Designing a minibinder against a winged helix-turn-helix regulator

The target is a bacterial winged helix-turn-helix transcriptional regulator.

Target sequence: MGFSLAAVQGFFKVLCDDSRLRILQALGGGERALSEILERTGLPQTLASFHLRILREAGVLAAERRGPFVYYRLAEPSLLNLLEACTKYAESMSDPKASKASPDFQWPPWARMCRMMGNRRR

Starting binder: GKLIEEIVKEIKEFYPPFDKEGAKLVLKVLRRVGRKFPEEIIREASEPIIDIIINLFINGNASLEKIEKEVLEIVRLIAQ

Here is the predicted structure of the unmutated complex.
Amino acid sequence: MGFSLAAVQGFFKVLCDDSRLRILQALGGGERALSEILERTGLPQTLASFHLRILREAGVLAAERRGPFVYYRLAEPSLLNLLEACTKYAESMSDPKASKASPDFQWPPWARMCRMMGNRRR
Amino acid sequence: GKLIEEIVKEIKEFYPPFDKEGAKLVLKVLRRVGRKFPEEIIREASEPIIDIIINLFINGNASLEKIEKEVLEIVRLIAQ
């Protein structure tokens, strides 16, 4: 098993945030201006800007300024395939009756701490 | 400081309708905020500050109170 533990841990720490995951979902495989991201996520601009900075600094997003507007896209679109795989794995571990639990997806007992990181202004 | 003037310069570059009155407003806010936080925090916050301010001007919401509120909020989040 030839993967860097530090790199993988850091990668998941960047993704382990409800607001950041909502931003990634809103972008999908496309390219969107800040206003479009705000509309799709429902996030306040300050919070979205804070998380967009984190994602861009980590190399998860690429940003391009076009006049007064900034457009964001996934730096590596294959991230969507990874997130889909993570979703499928996570759902296979959940209560079968909770099939429509996104965004109220319930984590298995061993993953409880991740639930507390969402919806915070941090 | 020089960082604050660079931020205002970039706003002018990216948003040409940004005039001298807007620059005075933004300089006032950034100098007040800059006295409350270390320069490294303001530098770290500079990109989101620019984006927030430009959006406020585009949407017609660029009052002194609103600019200061939004800038303080993002700087506070980054400083945590």

All structures and binding outcomes here come from computer predictions, and none has been measured.

Problem: Binder Tyr15, in a loop, and Ile54, on helix 3, both rest against the target's Pro68. What does Y15F+I54A do?

Solution: Predicted binding is much weaker, with no reliable docking. Losing the tyrosine hydroxyl, the isoleucine's bulk or both may undermine the hold on the proline's loop.

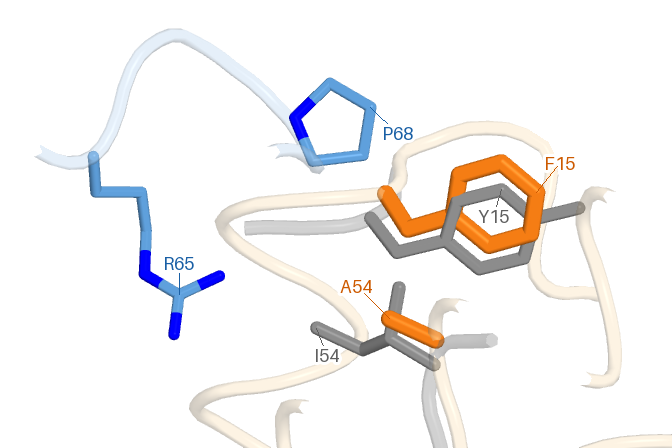
Y15F+I54A near target Arg65 and Pro68, with old side chains gray, new ones orange and target residues blue. Throughout, dashed lines are the polar contacts of just the one model drawn; a bond that most other predictions lack is treated as absent in the text.

Problem: Binder Phe14, on helix 1, lies against target Arg65, and Pro48, on helix 3, against target Arg53. How does F14Y+P48E fare?

Solution: The pair is expected to help, and this design becomes the parent. Tyr14 keeps its contact, Glu48 adds a salt bridge to Arg53, and the binder's Ile52 backbone hydrogen-bonds to target Gln45. Charge pairing and removing a proline from a helix are plausible reasons, though Tyr14 may contribute.

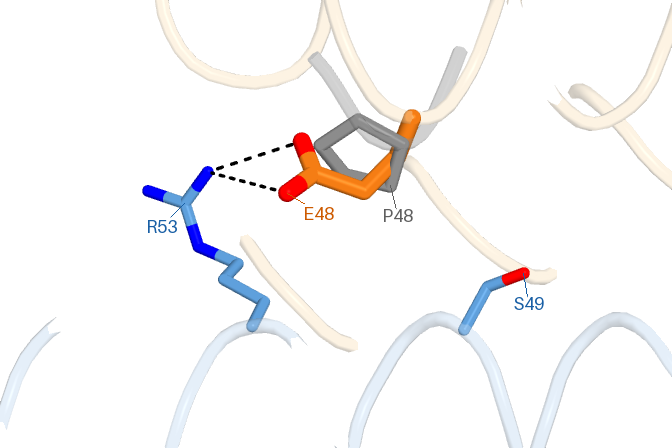
P48E beside target Ser49 and Arg53.

Problem: Binder Ile58, on helix 3, touches target Pro68 and Phe69. What happens with I58A?

Solution: Predicted binding is stronger, making this the new parent. Ala58 touches only Phe69, which binder Ile54 now reaches too. Target Thr46 trades a hydrogen bond with binder Glu70 for one with Glu73, while some Gln45 contacts disappear. The smaller side chain may let the helix settle differently.

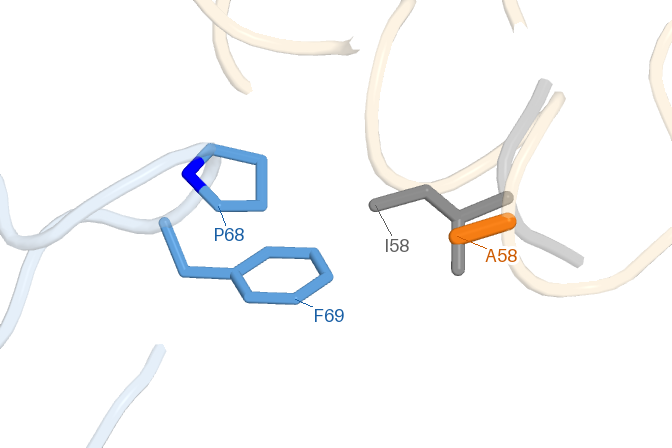
I58A with target Pro68 and Phe69.

Problem: The binder's Tyr14 and Tyr15 meet target Arg65 and Pro68, respectively. What about Y14S+Y15I?

Solution: This is expected to hurt badly. Ser14 touches Pro68 instead of Arg65, and Ile15 has no lasting target contact. Broad aromatic rings probably cover this surface better than these smaller side chains.

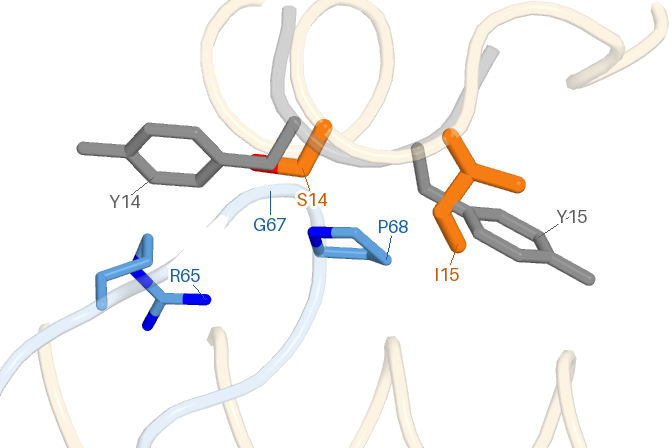
Y14S+Y15I near target Arg65, Gly67 and Pro68.

Problem: Binder Leu56, on helix 3, only grazes target Gln45. Does L56N matter?

Solution: Predicted binding is weaker. Asn56 remains peripheral, while binder Ile52 regains its backbone hydrogen bond to Gln45 but loses contact with target Ser49. Leucine favors helices more than asparagine does, so the cost may lie in the binder's own structure.

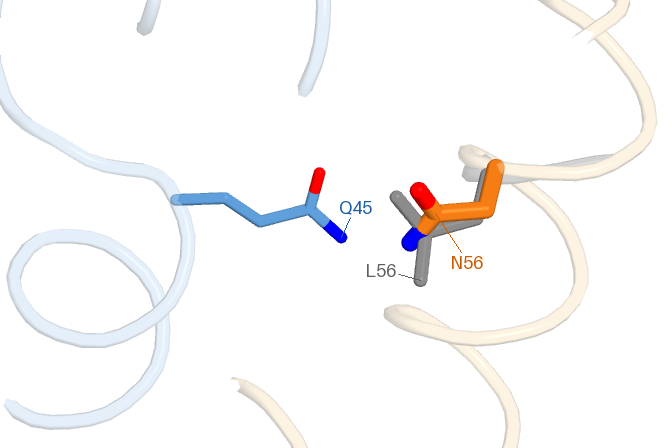
L56N near target Gln45.

Problem: On binder helix 3, Ala45 brushes target Arg53, and Asp51 now sits against target Val70. What does A45M+D51E bring?

Solution: Much weaker predicted binding. Met45 reaches Arg53, and Glu51 touches target Leu34 and hydrogen-bonds to target Tyr72, but binder Ile78 loses Arg53. The longer side chains may gain their contacts by disturbing the existing fit.

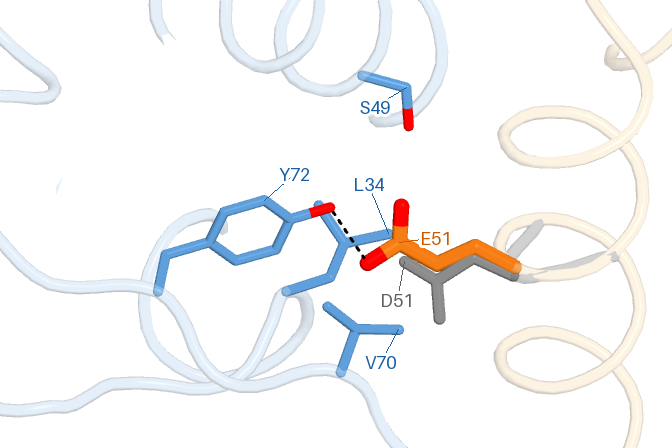
D51E among target Leu34, Ser49, Val70 and Tyr72.

Problem: Binder Tyr14 leans on target Arg65, and Glu48 now forms salt bridges with target Arg53 and Arg56. How does Y14K+E48S compare?

Solution: It is expected to hurt severely, and no convincing complex emerges. Lysine brings positive charge toward an arginine, while serine removes a negative partner for the others. Either could be responsible.

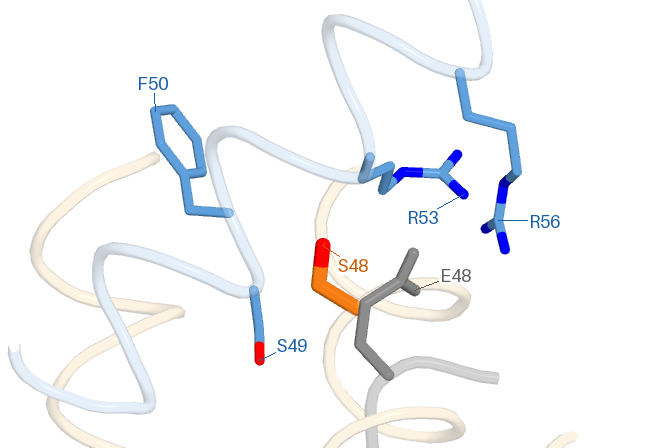
E48S near target Ser49, Phe50, Arg53 and Arg56.

Problem: Binder Leu56 skims target Gln45, while Glu70, on helix 4, contacts target Thr46. What follows from L56F+E70A?

Solution: Predicted binding is weaker. Phe56 makes no more of Gln45 than leucine did, and Ala70 hardly reaches Thr46. The lost reach may matter, though position 56 has already proved sensitive on its own.

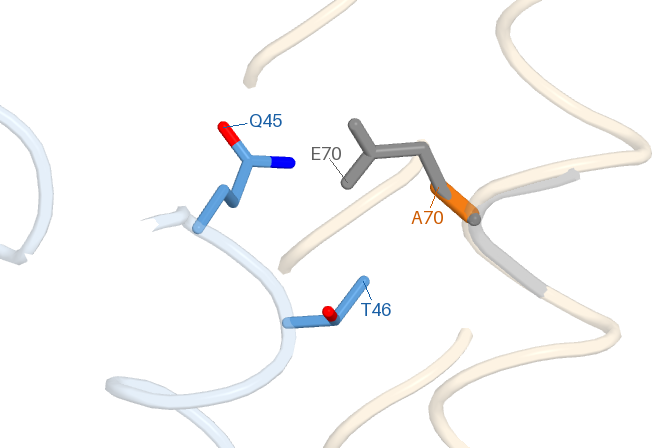
E70A beside target Gln45 and Thr46.

Problem: On helix 4, binder Glu70 and Glu73 both touch target Thr46, with Glu73 hydrogen-bonding to it. What is the effect of E70N+E73N?

Solution: The pair is expected to hurt. Both asparagines touch Thr46, but that hydrogen bond goes, while binder Ile52 gains a backbone bond to target Gln45. Lost negative charge or poorer helix formation could explain the result.

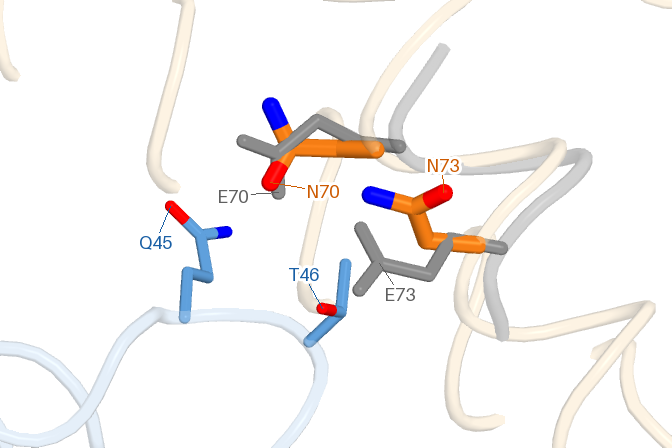
E70N+E73N with target Gln45 and Thr46.

Problem: Binder Ile78, on helix 4, nestles against target Phe50 and Arg53. What does the isomer swap I78L do?

Solution: Predicted binding is far weaker. Leu78 keeps both partners, but binder Glu70 loses contact with target Thr46, and Glu73 loses its hydrogen bond there. Moving the side chain's branch point may shift the whole helix.

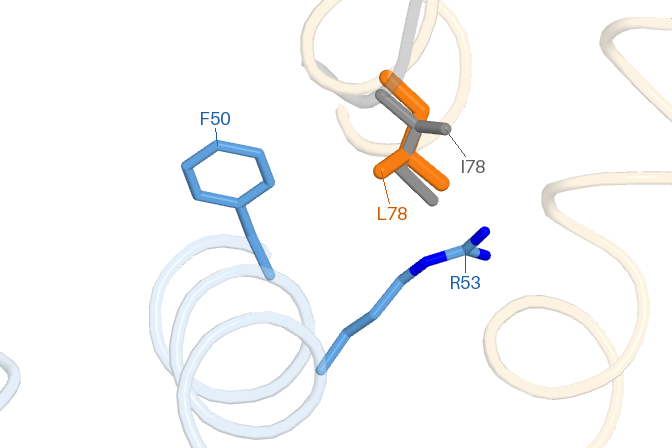
I78L against target Phe50 and Arg53.

Problem: Binder Asp51 touches target Val70, and Leu56 sits at the fringe of target Gln45. How does D51R+L56W perform?

Solution: It is expected to hurt greatly, leaving the binder without a dependable placement. Arg51 reverses the charge near target Arg65, and both replacements are bulky, so repulsion and crowding are plausible.

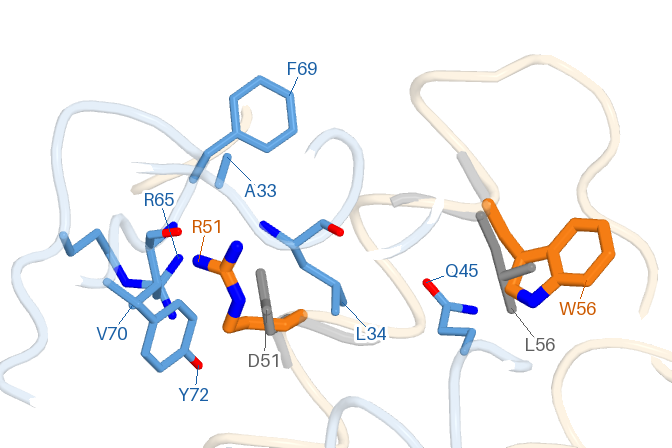
D51R+L56W laid onto the parent's pose, near target Leu34, Gln45, Arg65, Val70 and Tyr72.

Problem: On helix 3, binder Glu44 makes a backbone hydrogen bond with target Arg53, and Ile54 contacts target Pro68 and Phe69. What comes of E44A+I54N?

Solution: Predicted binding is much weaker. Ala44 keeps the backbone bond, and Asn54 keeps its neighbors and hydrogen-bonds to Pro68's backbone. Binder Glu10 even gains a salt bridge to target Arg65. These contacts don't explain the drop, though the loss of a hydrophobic residue at 54 or a polar one at 44 might.

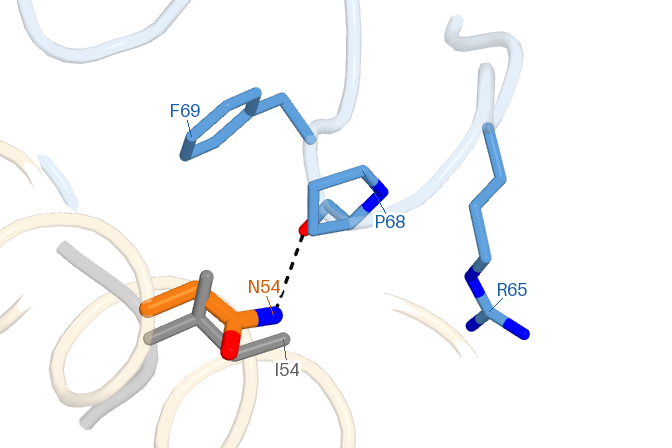
I54N near target Arg65, Pro68 and Phe69.

Problem: Binder Ile4, on helix 1, has no lasting target contact, while Glu44 has its backbone bond with target Arg53. What about I4L+E44N?

Solution: Predicted binding is stronger, and this becomes the parent. Asn44 retains the backbone bond and adds a side-chain hydrogen bond to Arg53. That is a likely source of the gain, although Leu4, still away from the target, could act through the fold.

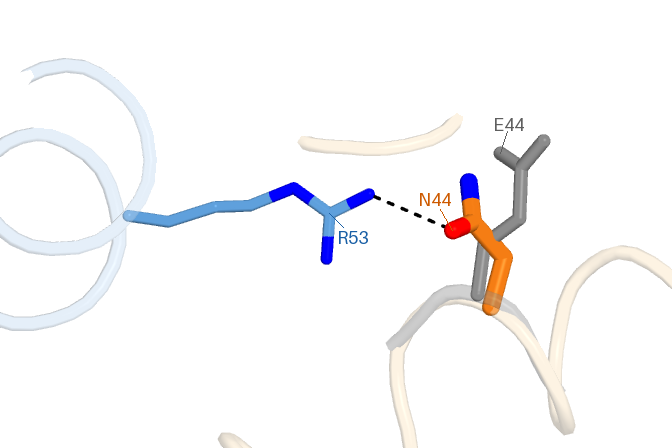
E44N beside target Arg53.

Problem: Binder Glu73 touches and hydrogen-bonds to target Thr46. What does shortening it with E73D do?

Solution: Predicted binding is about the same, so the parent stays. Asp73 touches Thr46 without the hydrogen bond, and binder Glu70 loses a bond to target Gln45. Neither bond seems essential here, and keeping the negative charge may suffice.

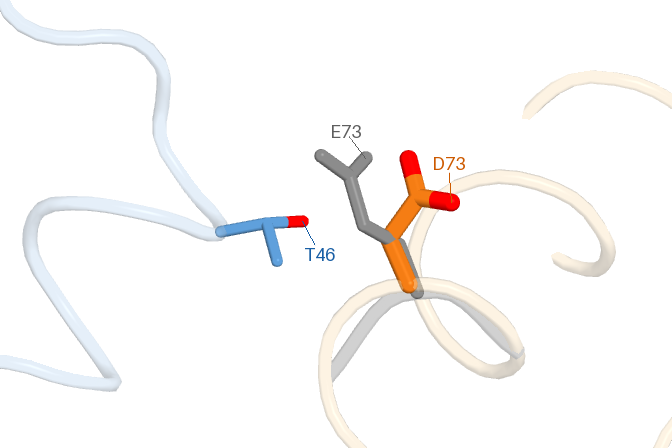
E73D next to target Thr46.

Problem: Binder Pro17, in a loop, makes no consistent target contact, whereas Glu73 bonds to target Thr46. How does P17G+E73Q fare?

Solution: This pair is expected to hurt. Gly17 stays off the target and Gln73 keeps the bond, but binder Ile52 loses Thr46 and Glu70 loses its bond to target Gln45. A floppier loop or the missing charge could be the cause.

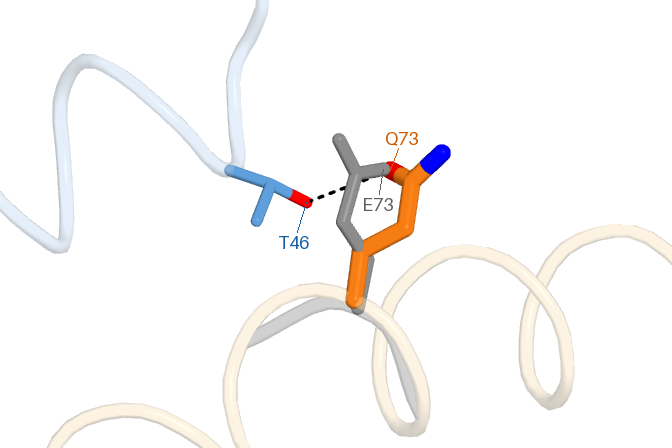
E73Q beside target Thr46.

Problem: Binder Gly22, on helix 2, has no stable target contact. What happens with G22D+E73Q, which again changes the glutamate bonded to target Thr46?

Solution: Predicted binding is weaker. Asp22 stays off the target and Gln73 keeps the bond. Binder Ile52 again loses Thr46, and Glu70 switches its hydrogen bond from target Gln45 to Thr46. The shared E73Q suggests that charge matters, but it is never tested alone.

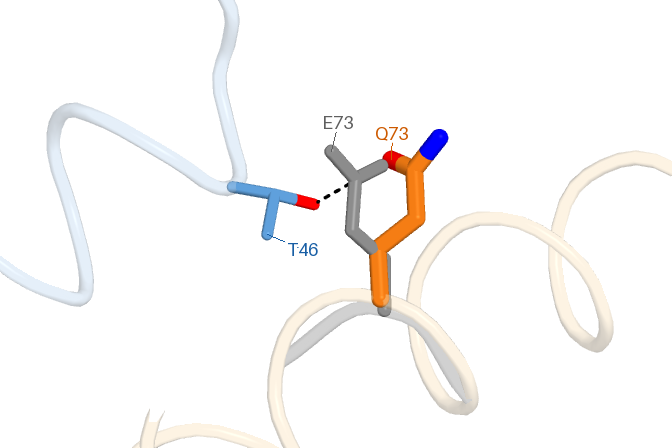
E73Q and target Thr46 in the G22D+E73Q design.

Problem: Binder Asn55, on helix 3, now touches target Leu34, and Ile78 meets target Phe50 and Arg53. What does N55A+I78Q do?

Solution: Predicted binding is far weaker, and the docking becomes uncertain. Polar glutamine probably suits the Phe50 ring poorly, consistent with the earlier sensitivity at 78, but Ala55 may share the blame.

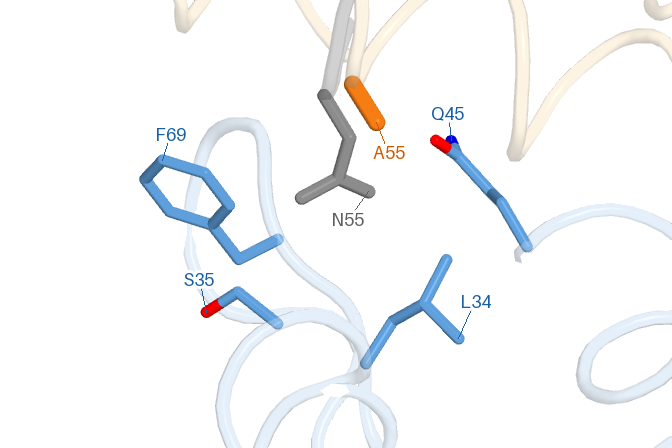
N55A near target Leu34, Ser35, Gln45 and Phe69.

Problem: Binder Glu5, on helix 1, has no persistent target contact. What is the effect of E5D?

Solution: Predicted binding is essentially unchanged, and the parent is kept. Asp5 also stays clear of the target and preserves the charge, which likely explains the tolerance.

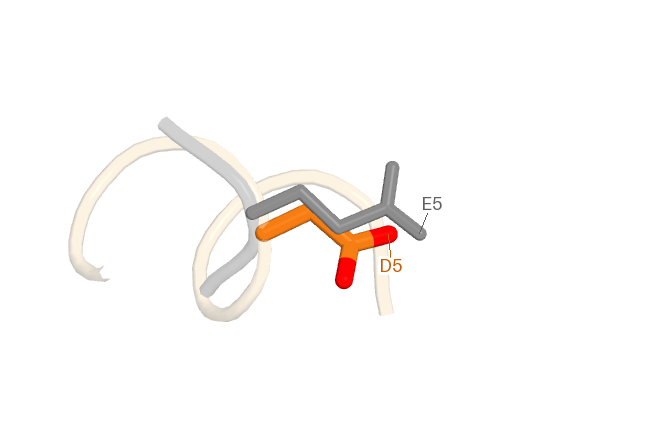
E5D, with no target residue close enough to draw.

The best design carries I4L+F14Y+E44N+P48E+I58A. Its modelled interface is confident, and its predicted binding is much stronger than the starting binder's.

Final binder: GKLLEEIVKEIKEYYPPFDKEGAKLVLKVLRRVGRKFPEEIIRNASEEIIDIIINLFANGNASLEKIEKEVLEIVRLIAQ

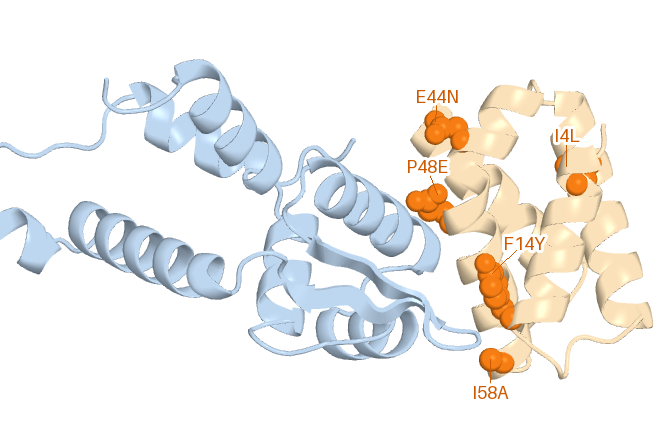
The final complex, with the target pale blue, the binder pale orange and side chains that differ from the start as orange spheres.

The predictions favor polar and acidic partners for the target's Arg53 and Arg56, supplied by binder Asn44, Glu47 and Glu48. Target Phe50 is covered by the binder's hydrophobic Ile74, Leu77 and Ile78, with isoleucine strongly preferred over leucine at 78. Around target Gln45 and Thr46, binder Ile52 provides packing, and acidic residues appear best at 70 and 73, where aspartate also serves at 73.

For the target's Arg65, Pro68 and Phe69, the predictions favor aromatic residues at binder positions 14 and 15, isoleucine at 54 and a small alanine at 58, with Asp51, Asn55 and Leu56 left alone. They argue against positive charge near the target's arginines, polar replacements at 54 or 78, and extra bulk at 45 and 51, although those lessons come from paired mutations.